# Fitting a helical minibinder to a Maribacter DUF4174 protein

The binder covers a mixed surface on the DUF4174 domain-containing protein from Maribacter sp.: a tryptophan-bearing loop, a neighboring loop with charged side chains, and one face of the C-terminal helix. The binder itself has 68 residues and two helices. All structures and effects on binding described here are computed predictions, not measurements.

Target sequence: MNSLKIILLLIMMQSVYTNAQDLTDYTWKNRVLILYKNKSNIEEISSAVKEVKQNNIEFKERDLLVFIYEDGEFLNTSNKTINLRSPNTLPKSHEGYILIGKDGSIKLKELYPINLEHLFNRIDSMPMRKSEMKLNN

Starting binder: NDDAKKEVKAIVQRIMQRIWNFLKRLLDKISKDDGLSESEKAAAISIIQSFMEDLYPILLEAGAKLIQ

Binder residues M16, W20 and M52 gather around target W28. Binder Y56 hydrogen-bonds to target K102 and E132, while binder L60 rests on the C-terminal helix. Each mutant is compared with the parent, the best design so far, and replaces it only by ranking higher.

## E53W

The mutant E53W scores far below the parent. In helix 2, glutamate touches target W28 and lies near the like-charged D103. Tryptophan removes that repulsion and reaches target P127 and M128, but loses W28, and the binder shifts. The indole may be too bulky for the original arrangement.

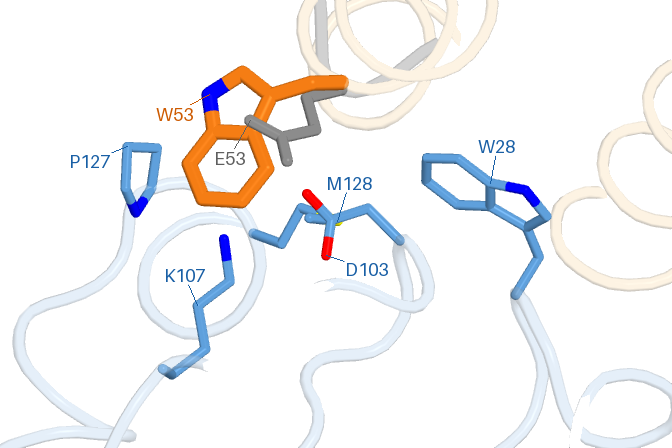
E53W, with the old side chain gray, the new one orange, and target residues including W28, D103 and M128 blue. These views use one predicted model apiece and draw its polar contacts as dashes; some don't hold up in repeat predictions, and the text doesn't count them.

## R14Y

R14Y leaves the ranking essentially unchanged. Neither arginine nor tyrosine makes a lasting target contact from this position in helix 1.

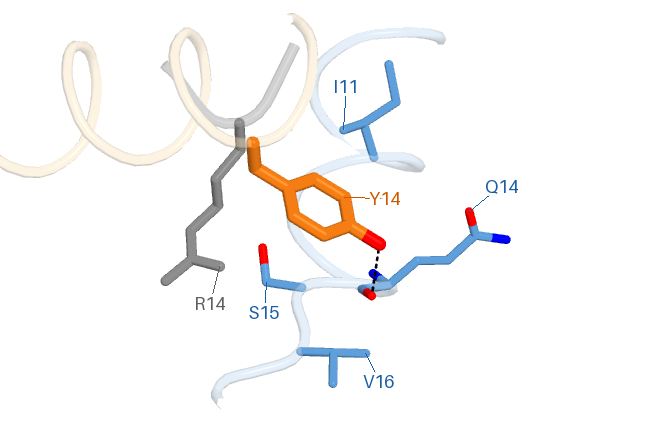
R14Y with target I11, Q14, S15 and V16.

## M52F

M52F is predicted to diminish binding sharply. Both side chains lie against target W28 from helix 2, and binder K5 even gains a hydrogen bond to the backbone of target N137. The contacts do not explain the loss, though flexible methionine may fit the indole better than a rigid ring.

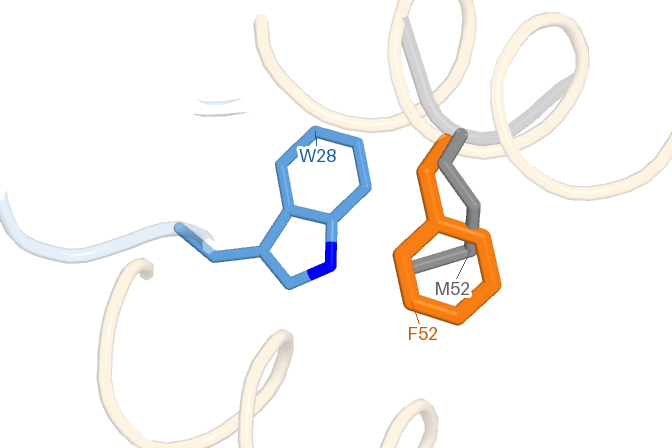
M52F beside target W28.

## Q49N and M52H

Together, Q49N and M52H rank far lower than the parent. Originally, Q49 hydrogen-bonds to the backbone of target D103 and M52 touches target W28; the mutant cannot be placed reliably. A shorter amide or a polar ring could each be responsible.

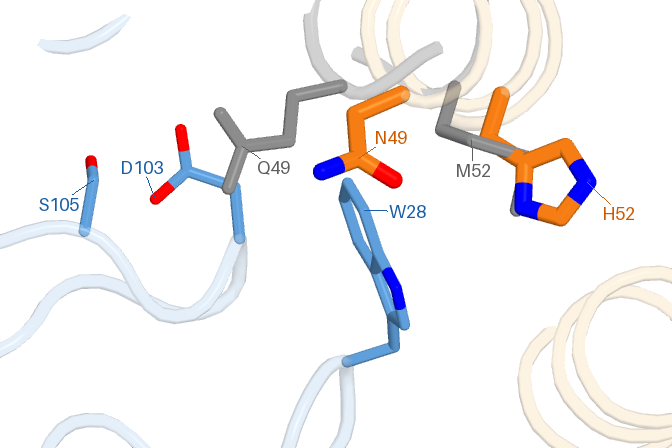
Q49N and M52H laid onto the parent's pose, with target W28, D103 and S105.

## R14L

R14L scores above the parent and is carried forward. Leucine, like arginine, shows no persistent target contact in this comparison, so the contacts leave the gain unexplained. Removing the charge seems insufficient, since tyrosine also does that.

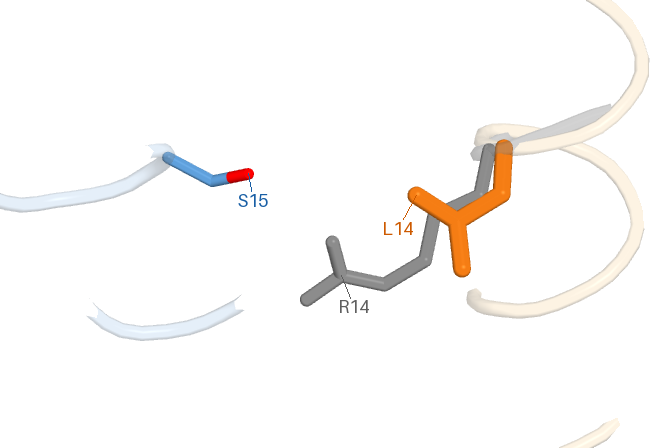
R14L with target S15.

## Q13R

Q13R is expected to reduce affinity greatly. Glutamine in helix 1 rests against target K29, whereas the mutant has no dependable binding geometry. Placing a longer, positive side chain beside that lysine plausibly causes repulsion or crowding.

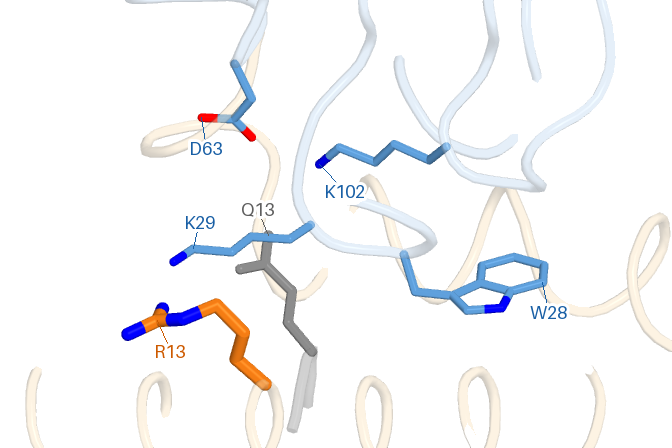
Q13R overlaid on the parent's pose, with target W28, K29, D63 and K102.

## W20D and Q49R

The double mutant W20D and Q49R ranks lower. In helix 1, aspartate gains a hydrogen bond to target W28 but loses tryptophan's contact with T27. Arginine keeps the backbone bond to target D103 and also reaches S105. Loss of the broad aromatic surface is a likely cost, although the mutations are not separated.

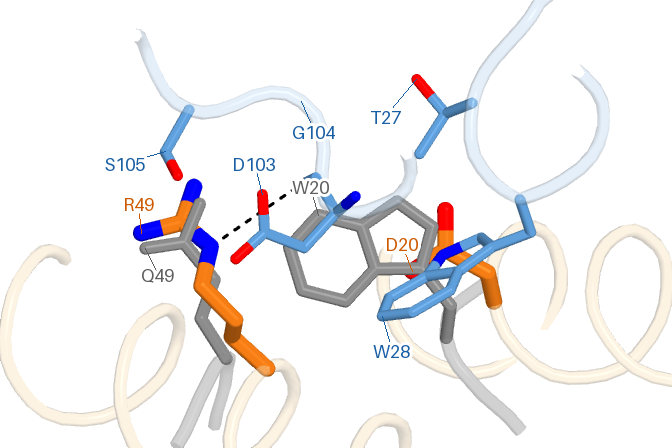
W20D and Q49R with target T27, W28, D103 and S105.

## P57I

P57I is predicted to boost binding, and it joins R14L in the parent. Proline only grazes target S131, while isoleucine nestles against P127, M128 and S131. Binder E53 also moves to target M128, leaving W28 and the like-charged D103. Fuller packing, less repulsion and a restored backbone NH in helix 2 may all contribute.

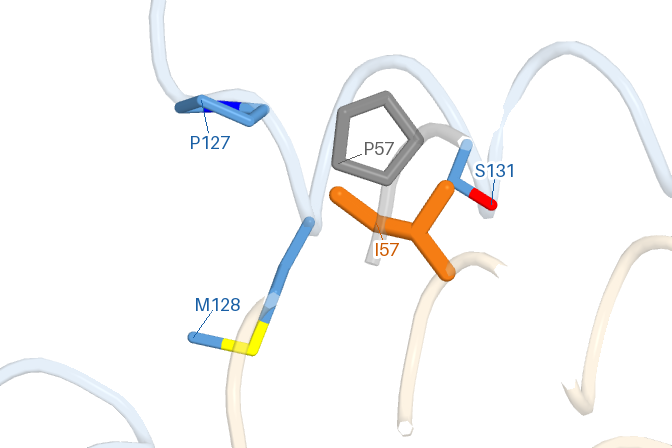
P57I with target P127, M128 and S131.

## I57Y

With I57Y, the design scores far below its new parent. Tyrosine exchanges isoleucine's packing for a hydrogen bond to target K134. The binder shifts, and the parent's helix 1 contacts with target L8, I11 and Q14 disappear. The site apparently suits a compact hydrophobic group better than a long aromatic one.

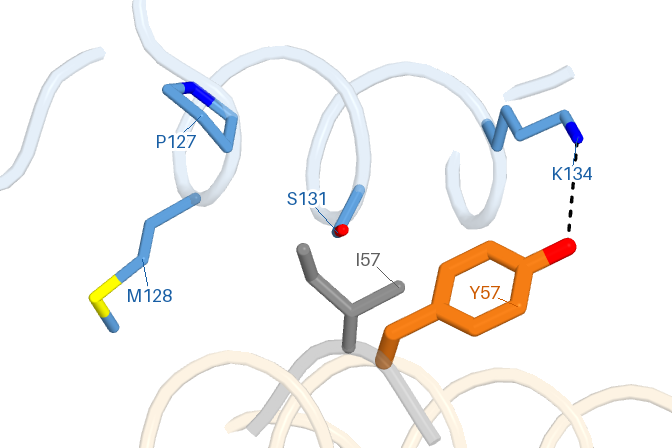
I57Y with target P127, M128, S131 and K134.

## K9S

K9S ranks about level with the parent. Lysine in helix 1 forms a salt bridge with target D63; serine merely brushes target L135. Contacts with target L8, I11 and Q14 vanish again, suggesting that neither they nor the salt bridge contribute much.

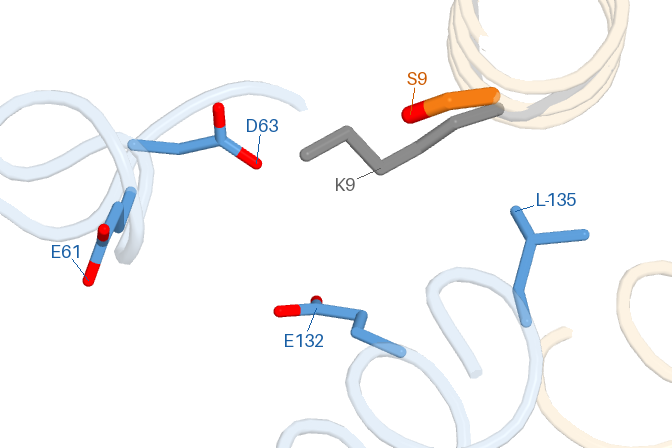
K9S with target E61, D63, E132 and L135.

## W20Q and M52W

Combining W20Q with M52W is expected to reduce affinity substantially. Glutamine hydrogen-bonds to the backbone of target W28 but gives up T27, while the new tryptophan extends beyond W28 to target K102 and M128. The binder repositions, and its K5 loses contacts with the target's C-terminal helix. Moving the large ring between helices seems to disturb the fit, though either mutation could dominate.

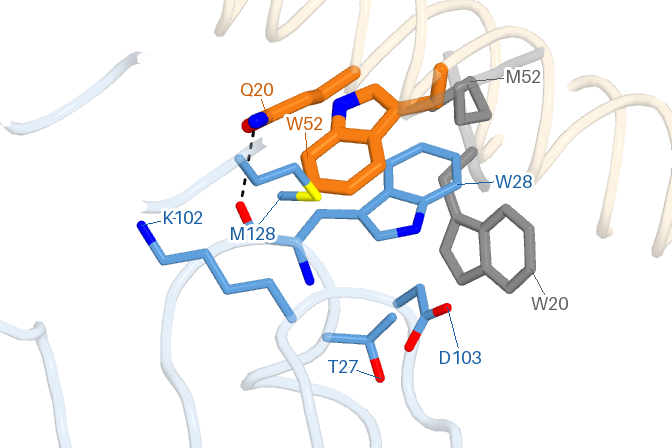
W20Q and M52W with target T27, W28, K102 and M128.

## E53W and L60Y

The pair E53W and L60Y scores below the parent. W53 adds target W28, D103 and P127 to glutamate's M128 contact. Farther along helix 2, Y60 keeps leucine's contacts with target S131 and E132 and adds L135. Yet the binder shifts and its Q13 leaves target K29. As with E53W alone, extra bulk may gain local contacts at the expense of overall fit.

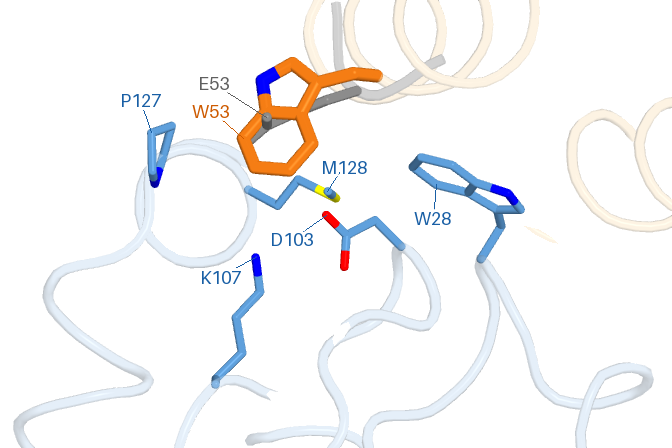
E53W with target W28, D103, P127 and M128.

## R18K

R18K has little predicted effect on binding. Arginine in helix 1 hydrogen-bonds to target Q14, and lysine finds no stable partner, so this bond appears dispensable.

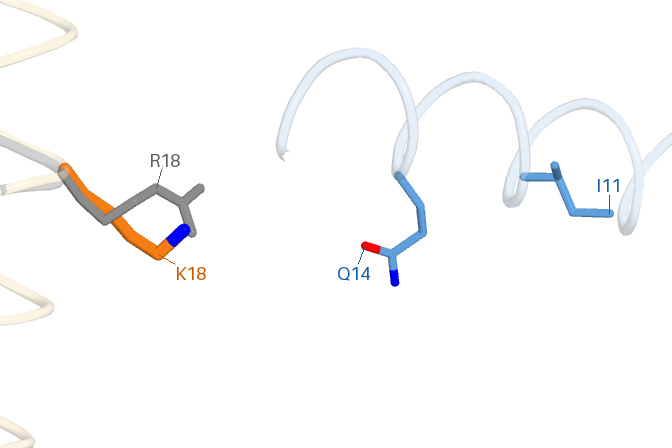
R18K with target I11 and Q14.

## N21K and Q49R

N21K with Q49R is expected to enhance affinity, and both mutations enter the parent. Position 21 in helix 1 has no lasting target contact before or after. R49 preserves glutamine's bond to the target D103 backbone while lying against D103 and S105. Its length and positive charge plausibly suit that aspartate's surroundings, but neither mutation is tested alone, so the credit belongs to the pair.

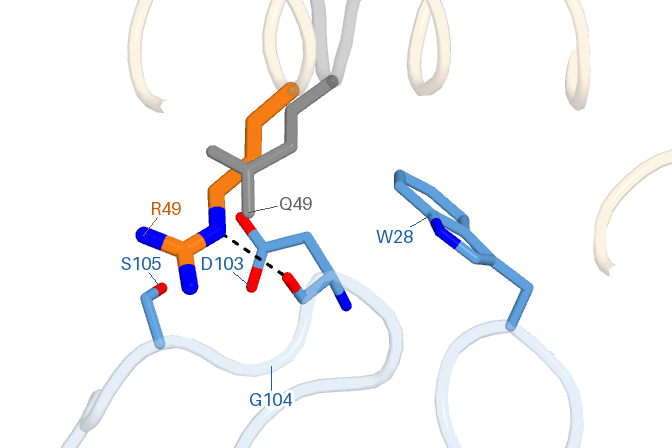
Q49R with target W28, D103, G104 and S105.

## K29Q

The binder mutation K29Q scores on a par with the parent. Neither side chain engages the target consistently from this part of helix 1.

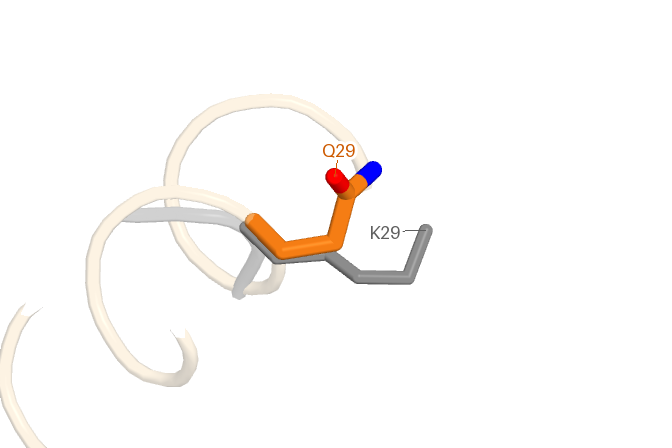
Binder K29Q, with no target residue close enough to draw.

## N1S and A10E

N1S and A10E together leave the ranking about where it is. These positions, at the binder's N-terminus and in helix 1, lack persistent target contacts in both designs. A new contact between binder V8 and target L135 brings no evident benefit.

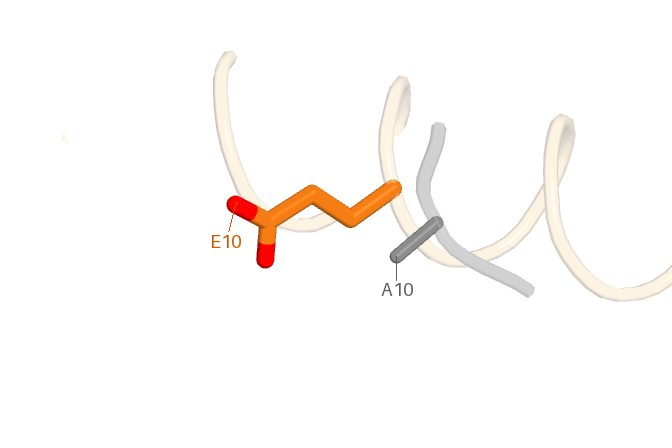
A10E, with no target residue within drawing range.

## K41Y and A64R

The mutant carrying K41Y and A64R roughly ties with the parent. In helix 2, position 41 has no regular target partner either way. Alanine 64 only skims target L135, whereas arginine lies along K134 and L135. Extra contact at this edge seems to add little.

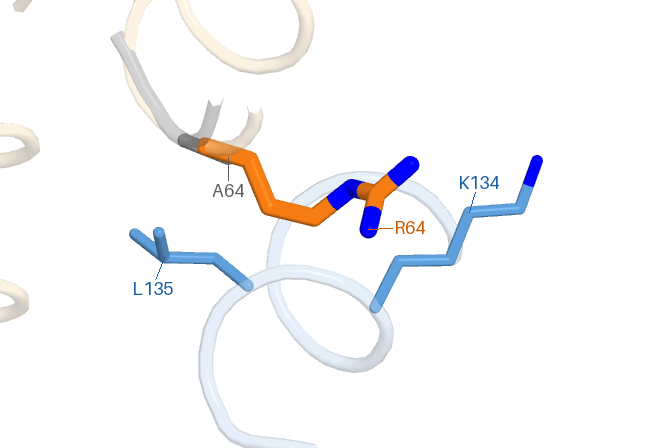
A64R beside target K134 and L135.

## I11L and Y56E

Binder mutations I11L and Y56E are predicted to diminish binding severely. In the parent, binder I11 touches target M12, while Y56 lies against target M128 and E132 and hydrogen-bonds to K102 and E132. The mutant has no reliable placement. Replacing the ring with a negative charge near target E132 is the likelier cause, although the conservative I11L is not ruled out.

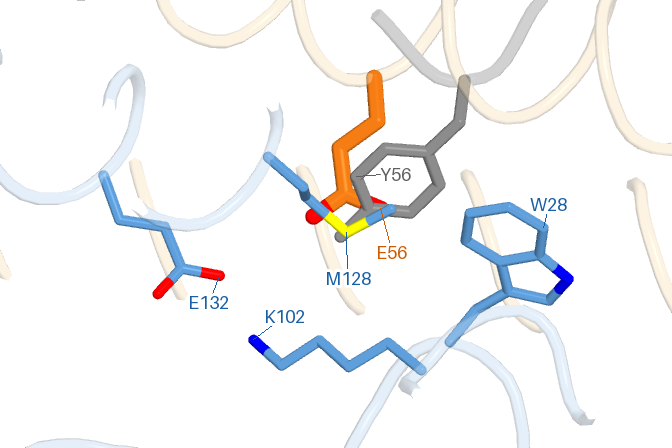
Y56E with target W28, K102, M128 and E132.

## S39G

S39G makes no appreciable difference to the ranking. Neither serine nor glycine holds a target contact from this position in helix 2.

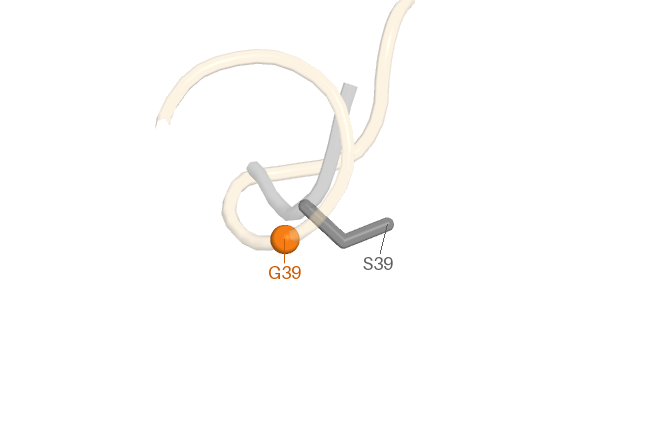
S39G, with no target residue near enough to show.

## R14L, N21K, Q49R and P57I together

The best design carries these four mutations and ranks far higher than the starting binder, with a confidently predicted interface.

Final binder: NDDAKKEVKAIVQLIMQRIWKFLKRLLDKISKDDGLSESEKAAAISIIRSFMEDLYIILLEAGAKLIQ

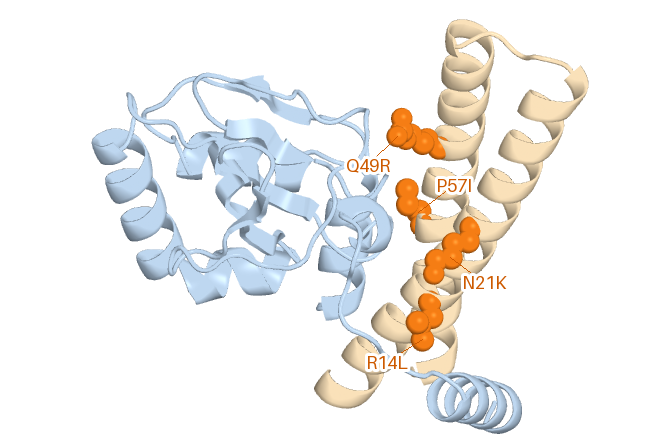
The final complex, with the target pale blue, the binder pale orange, and the side chains changed by R14L, N21K, Q49R and P57I as orange spheres.

## What this target wants from a binder

The predictions favor enclosing target W28 with binder M16, W20 and M52, keeping a broad aromatic group at 20 and a flexible hydrophobic one at 52. Nearby, neutral binder Q13 rests on target K29, and binder Q17 hydrogen-bonds to the backbone of target D25 and T27.

Against the target's C-terminal helix, the favored binder offers tyrosine at 56 for both packing and hydrogen bonding, compact isoleucine at 57, and leucine at 60. Binder R49 reaches the target's D103 loop and is favored together with K21. Leucine is preferred at binder position 14, for reasons the contacts leave open.

The predictions argue against rings at binder position 52, tryptophan at 53, tyrosine at 57 and arginine at 13. Every combination that replaces binder W20 or Y56 also ranks lower. Peripheral polar contacts from binder positions 9 and 18 appear to matter less than side chains sized to fit the central surface without displacing the binder.